# Nanobody variants against Enhancer of rudimentary homolog

Target, Enhancer of rudimentary homolog: MSHTILLVQPTKRPEGRTYADYESVNECMEGVCKMYEEHLKRMNTNSPSITYDISQLFDFIDDLADLSCLVYRADTQTYQPYNKDWIKEKIYVLLRRQAQQAGK

Starting nanobody, numbered sequentially rather than by an antibody scheme: QVQLQESGGGLVQAGGSLRLSCAASGFTPGSFSSGWYRQAPGKEREFVAWITLRGSISYADSVKGRFTISRDNAKNTVYLQMNSLKPEDTAVYYCARKRYGEFLITYYWGQGTQVTVSS

The two are predicted to dock like this:
């Protein structure tokens, strides 16, 4: 498992920067999805459900002032940084696998 | 016609236990990603626990060691075992569930069940 640190800057204001820790890349990618889902729930408080397309999630990510993660690399004993594009690609792969595995 | 129905809430003395259940209808049996949030009066909704599609589990720091999430894939039911309850655990508890489709992700939540912990 690769310890992963998510770094979020929602707007241009640096005061809004935050981070979260995860036990793995996949848990971090699920955390990004959850961040968007919480955003949607805030916008739709009276609805019992929300449906989104993966392109809407990616638009949300693109609208963040910054989003990146640091992934621990055992071979170098350092954290490797990855940007929004890498994060979007990992989310796409994760969500495709989950759609194949999920009960329908 | 998807529905999430929470049950198991109620009044309990501090130090006591409750077990919450959330049954989902409109889903086929199988693995699912689901969890719990809570909201106390006048406060923002707070994450409590989550179990992912692959079975990874996470908890809010405030409940670690006291609460246990589990699920029954055959019954489309997720559970929250709450032990060593404190007055600050008093809240409406909401279950939530994700459905993963080929192009769409849907996030569902229930109407909530009240948990009240008296001193």
């Amino acid at each position: 498992m690769s310890h992963t640190i998510l770094l979020v800057q929602p707007t241009k204001r640096p005061e809004g920067r935050t981070y979260a820790d995860y036990e793995s890349v996949n848990e971090c990618m699920e955390g990004v999805c959850k961040m968007y889902e919480e955003h949607l729930k805030r916008m739709n408080t009276n609805s019992p459900s929300i449906t989104y397309d993966i392109s809407q999630l990616f638009d949300f990510i693109d609208d963040l002032a910054d989003l990146s993660c640091l992934v621990y690399r055992a071979d170098t004993q350092t954290y490797q940084p990855y940007n929004k594009d890498w994060i979007k690609e990992k989310i796409y792969v994760l969500l495709r696998r989950q759609a194949q595995q999920a009960g329908k | 016609q998807v529905q999430l129905q929470e049950s198991g809430g109620g009044l309990v003395q501090a130090g006591g236990s409750l077990r919450l259940s959330c049954a989902a209808s409109g889903f086929t049996p199988g693995s699912f990603s689901s969890g719990w949030y809570r909201q106390a009066p006048g406060k923002e909704r707070e994450f409590v626990a989550w179990i992912t599609l692959r079975g990874s589990i996470s908890y809010a720091d405030s409940v670690k060691g006291r609460f246990t999430i589990s699920r029954d894939n055959a019954k489309n039911t997720v559970y929250l075992q709450m032990n060593s309850l404190k007055p600050e655990d008093t809240a409406v508890y909401y279950c939530a569930r994700k459905r993963y489709g080929e192009f769409l992700i849907t996030y569902y939540w229930g109407q909530g069940t009240q948990v009240t912990v008296s001193s």

All structures and changes in binding described here are computed, not measured.

## Trial 1: F103L and Y107I

In the binder's CDR3, Phe103 grazes target Tyr52, Asp53 and Ile54, while Tyr107 rests against target Glu37 and shares a backbone hydrogen bond with Ile50. The variant should bind far more tightly than the starting design, and becomes the template for further changes.

Leu103 and Ile107 keep these contacts, while binder Arg45 loses its salt bridge to target Glu38. Smaller aliphatic side chains may fit more easily, but the contacts do not explain the gain.

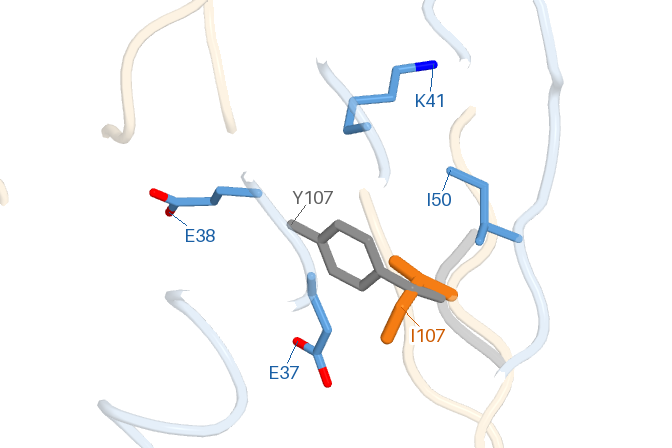
Y107I beside target Glu37, Glu38, Lys41 and Ile50, with the old side chain gray, the new one orange and target residues blue. In every panel, a dashed line is a polar contact in that particular model; a bond that most other predictions lack is treated as absent in the text.

## Trial 2: L103V

Binder Leu103 lightly touches target Tyr52, Asp53 and Ile54. In short, L103V is predicted to leave binding about the same, and the template stays.

Valine makes the same marginal contacts, suggesting that either side chain suffices in this pose.

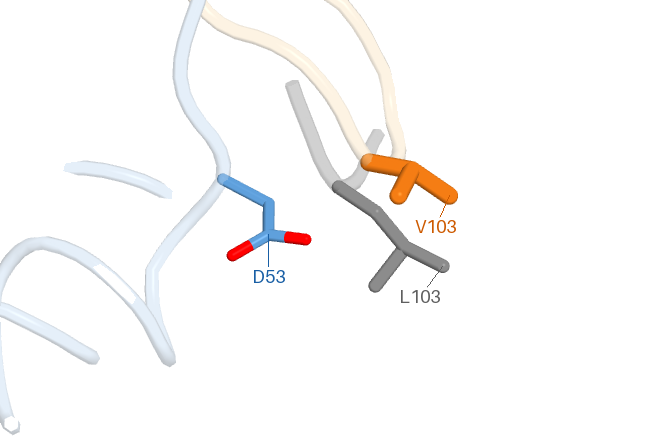
L103V beside target Asp53.

## Trial 3: I105V

Binder Ile105 pairs with the backbone of target Tyr52 and lies against Tyr52 and Leu95. In the prediction, I105V renders the binder stickier, and it is carried forward.

Valine preserves those contacts, and binder Leu103 now settles against target Ile54, Tyr92 and Arg96. Removing a methyl group may let the neighboring stretch of CDR3 sit closer.

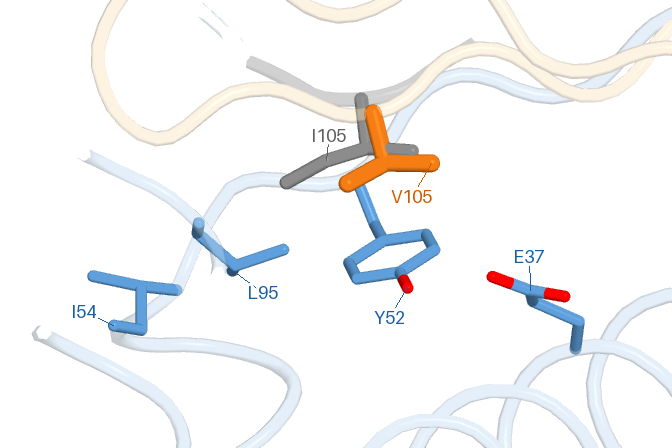
I105V among target Glu37, Tyr52, Ile54 and Leu95.

## Trial 4: F32Y and T52R

Binder Phe32, in CDR1, has no persistent target contact; Thr52, in CDR2, touches target Glu30. The binder with both changes is a predicted hit comparable to the template, which is retained.

Tyr32 remains unengaged, and Arg52 adds a salt bridge to target Glu30. Losses elsewhere, including binder Tyr37's hydrogen bond to target Glu38, may offset it.

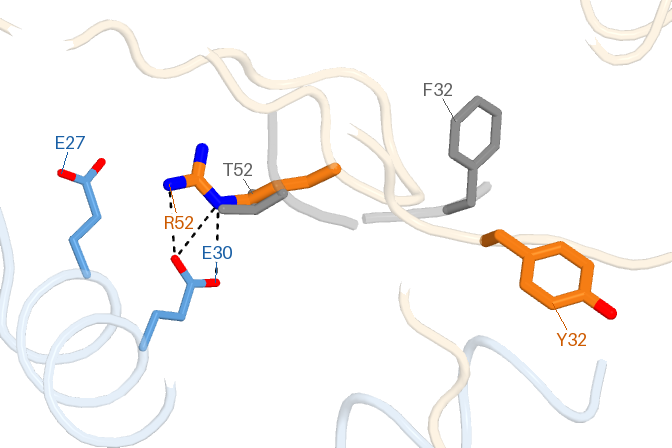
T52R and F32Y with target Glu27 and Glu30.

## Trial 5: F32Y and E102G

Binder Phe32 lacks a steady partner, and Glu102 in CDR3 only brushes target Arg96 and Ala99. The variant's predicted affinity decreases, so neither change is kept.

Tyr32 gains no partner, and Gly102 skims target Leu95 and Ala99. These faint contacts do not account for the loss.

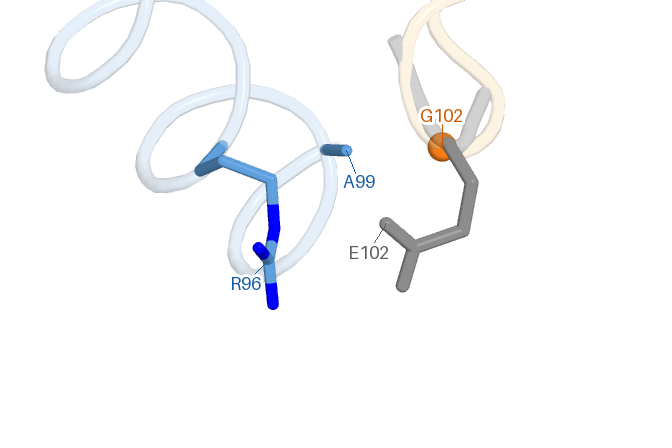
E102G near target Arg96 and Ala99.

## Trial 6: T52R, L53I and G101R

Binder Thr52 contacts target Glu30, Leu53 contacts target Gln98, and Gly101 grazes target Ala99. This variant should bind more tightly than the template, and replaces it.

Arg52 forms salt bridges to target Glu27 and Glu30, Ile53 meets target Gln101 and Ala102, and Arg101 reaches target Lys104. Binder Lys64 also pairs with target Glu23. Positive charge facing this acidic patch plausibly helps, although no change is isolated.

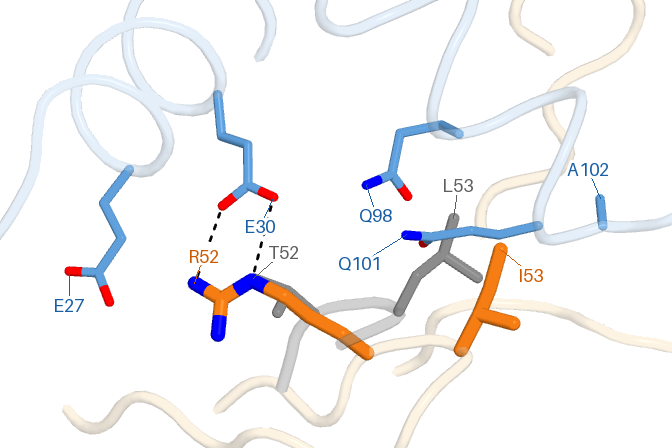
L53I and T52R with target Glu27, Glu30, Gln98, Gln101 and Ala102.

## Trial 7: L103F and I107Y

Binder Leu103 bonds to the backbone of target Ile54 and nestles against Ile54, Tyr92 and Arg96. Binder Ile107 touches target Glu37 and pairs with Ile50. The prediction in brief is worse binding, so the template stands.

The restored aromatics retain these contacts, leaving the cause unclear. The result agrees with trial 1 in favoring the aliphatic pair, without separating the two positions.

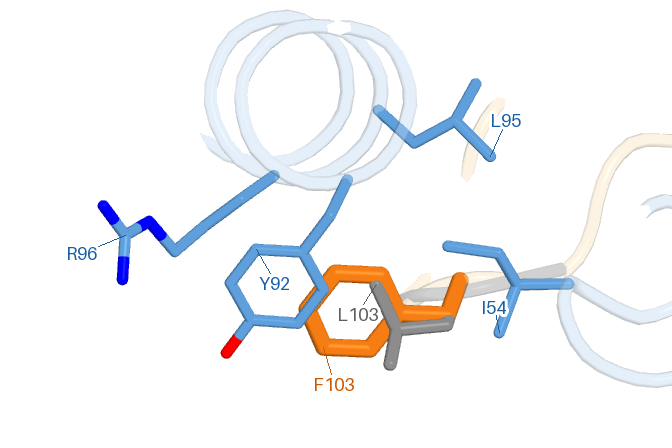
L103F among target Ile54, Tyr92, Leu95 and Arg96.

## Trial 8: R52W, I107N and Y108F

Binder Arg52 bridges target Glu27 and Glu30, while Ile107 and Tyr108 lie against target Glu37 and Ser49, respectively. These changes make the modelled binder far less sticky and are dropped.

Trp52 still touches target Glu30 but cannot form salt bridges, and binder Lys64 loses its bridge to target Glu23. Asn107 and Phe108 keep their predecessors' contacts. Lost charge pairing is a likely cause, perhaps compounded by the polar asparagine.

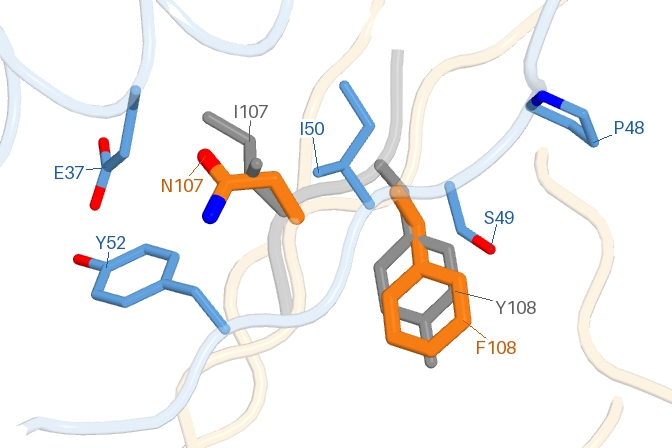
I107N and Y108F with target Glu37, Pro48, Ser49, Ile50 and Tyr52.

## Trial 9: I53H, S58R and Y108F

Binder Ile53 contacts target Gln101 and Ala102, Ser58 hydrogen-bonds to target Glu27, and Tyr108 touches target Ser49. The resulting binder is a weaker predicted hit than the template and is set aside.

His53 loses target Ala102, Arg58 trades target Glu27 for Asp21 and Tyr22, and Phe108 keeps its contact. Binder Lys64 again loses its salt bridge, so disruption around CDR2 may be responsible.

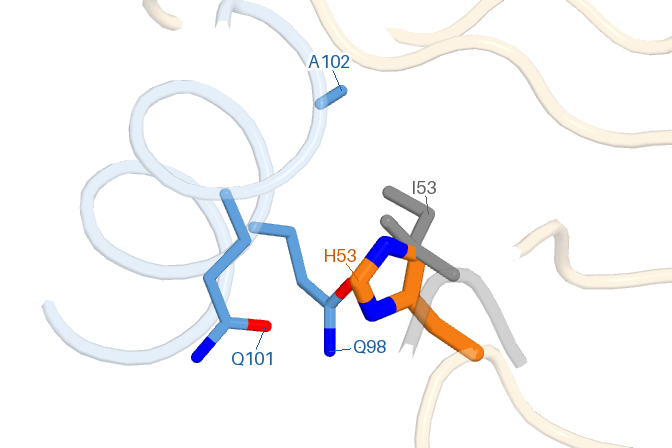
I53H near target Gln98, Gln101 and Ala102.

## Trial 10: I57T and R99E

Neither binder Ile57 in CDR2 nor Arg99 in CDR3 consistently touches the target. Predicted affinity is maintained, and the template is unchanged.

The replacements are equally unengaged, which probably explains why even a charge reversal is tolerated.

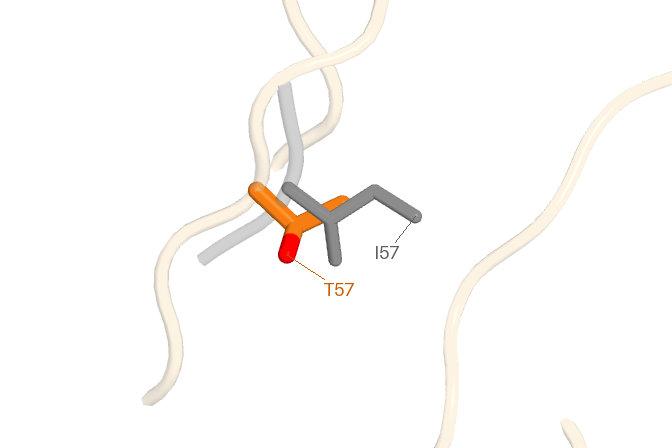
I57T, with no target residue close enough to draw.

## Trial 11: V105G and Y108W

Binder Val105 sits against target Tyr52 and Leu95, and Tyr108 against target Ser49. The variant should bind far less tightly than the template and is discarded.

No reliable bound arrangement emerges. Glycine would remove hydrophobic contact and loosen the paired backbone, though the bulky tryptophan could also contribute.

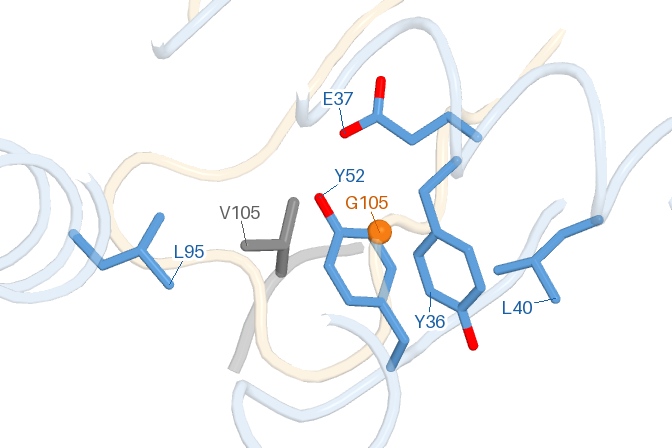
V105G laid onto the template's pose, with target Tyr36, Glu37, Leu40, Tyr52 and Leu95.

## Trial 12: R101G, E102R and Y108K

Binder Arg101 contacts target Lys104, Glu102 skims target Leu95 and Ala99, and Tyr108 meets target Ser49. Put briefly, worse binding is expected, and the template stays.

Gly101 and Arg102 merely graze target Ala99, while Lys108 adds a hydrogen bond to target Ser49. Binder Leu103 loses target Arg96. The contacts surrendered along CDR3 may outweigh the new bond.

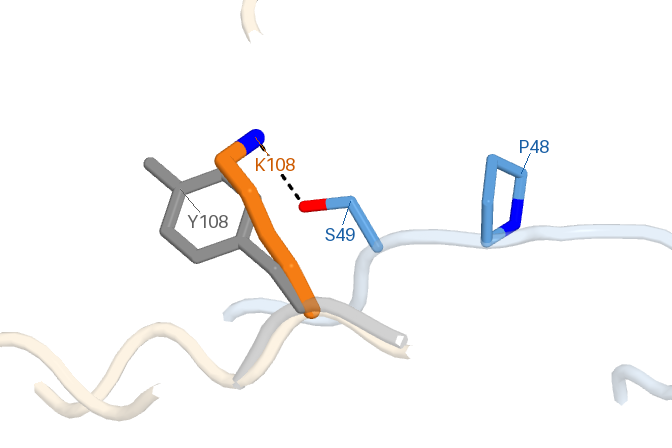
Y108K beside target Pro48 and Ser49.

## Trial 13: R54D and E102G

Binder Arg54, in CDR2, leans on target Gln101, and Glu102 lightly touches target Leu95 and Ala99. The pair renders the modelled binder stickier, giving a new template.

Asp54 only brushes target Gln101, and Gly102 stays peripheral. Binder framework residues Tyr37 and Arg45 gain contacts with target Lys34 and Glu38, respectively, suggesting a small repositioning. Because E102G accompanies a loss in trial 5, glycine cannot be credited alone.

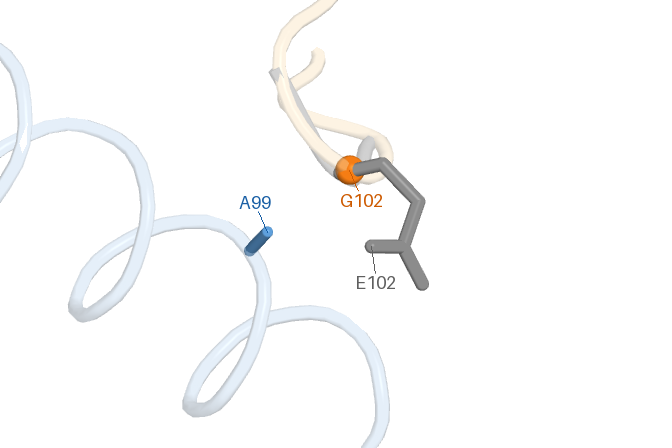
E102G near target Ala99.

## Trial 14: Y100H and V105Y

Binder Tyr100 covers target Leu95, Gln98 and Ala99, while Val105 contacts target Tyr52 and Leu95. With these changes the binder is a weaker predicted hit, and the template is kept.

His100 retains only target Gln98, whereas Tyr105 keeps valine's contacts and adds target Ile54. Reduced coverage of the helix, crowding at binder position 105, or both could explain the decline.

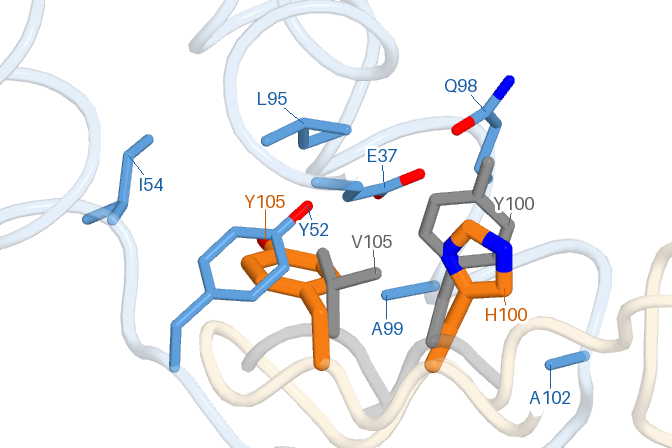
V105Y and Y100H with target Tyr52, Ile54, Leu95, Gln98 and Ala99.

## Trial 15: S58L, V105K and T106S

Binder Ser58 and Thr106 hydrogen-bond to target Glu27 and Thr51, respectively, and Val105 faces target Tyr52 and Leu95. Computed affinity decreases sharply, and the changes are rejected.

The variant cannot be placed on the target with confidence. Burying lysine's charge among hydrophobic groups is probably costly, and leucine cannot supply serine's side-chain hydrogen bond.

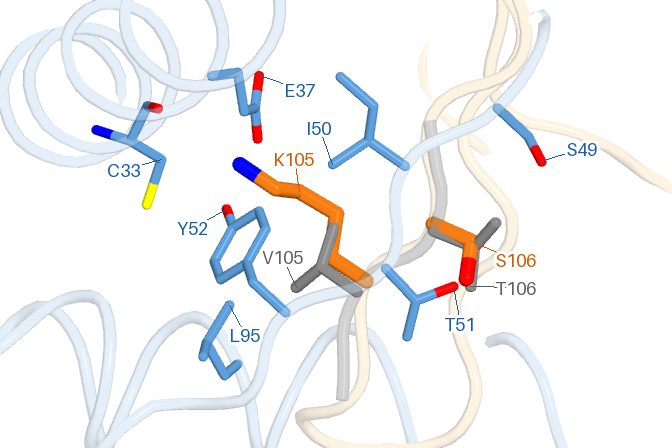
V105K and T106S laid onto the template's pose, with target Glu37, Thr51, Tyr52 and Leu95.

## Trial 16: I53T and V105L

Binder Ile53 touches target Gln101 and Ala102, and Val105 touches target Tyr52 and Leu95. The variant should bind less tightly than the template and is not adopted.

Thr53 loses target Ala102, Leu105 loses target Leu95, and binder Leu103 loses its backbone bond to target Ile54. Leucine may suit this extended segment less well than β-branched valine, though I53T may share the blame.

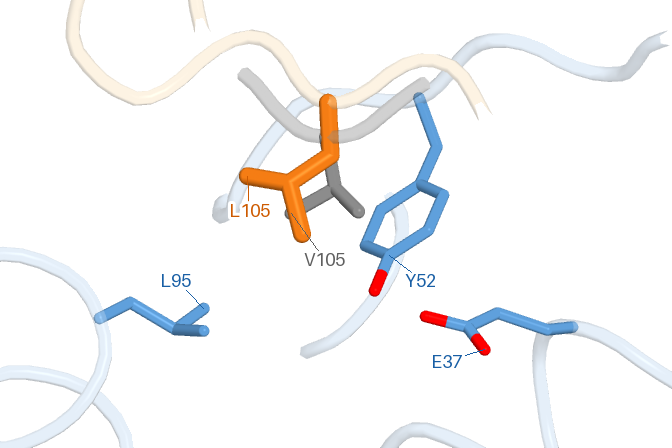
V105L among target Glu37, Tyr52 and Leu95.

## The resulting design

The best design is the trial 13 variant: QVQLQESGGGLVQAGGSLRLSCAASGFTPGSFSSGWYRQAPGKEREFVAWIRIDGSISYADSVKGRFTISRDNAKNTVYLQMNSLKPEDTAVYYCARKRYRGLLVTIYWGQGTQVTVSS

It carries T52R, L53I, R54D, G101R, E102G, F103L, I105V and Y107I. Its interface is confidently modelled, and it is predicted to bind far better than the starting nanobody.

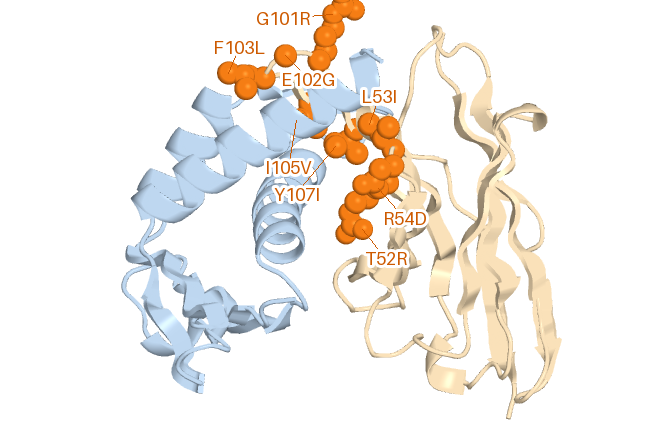
The final complex, with the target pale blue, the binder pale orange and side chains that differ from the start as orange spheres.

## What the target wants from a binder

The predictions favor a CDR3 running alongside the target's strand, with binder positions 103, 105, 107 and 109 making backbone hydrogen bonds to target Ile54, Tyr52, Ile50 and Pro48, respectively. The clearest preference is for compact, hydrophobic valine at binder position 105, which beats isoleucine directly. Variants with glycine, lysine, tyrosine or leucine there fare worse, though each carries other changes. Binder Leu103 and Ile107 are jointly preferred over the original aromatics.

Around this core, the favored binders offer Arg52, Ser58 and Lys64 to the acidic patch of target Glu23, Glu27 and Glu30. They also lay aromatic Tyr100 and aliphatic Ile53 along the target helix from Leu95 to Ala102. The predictions argue against giving up these salt bridges or helix contacts for new contacts elsewhere, and show little to gain from the changes tried at unengaged binder positions 57 and 99.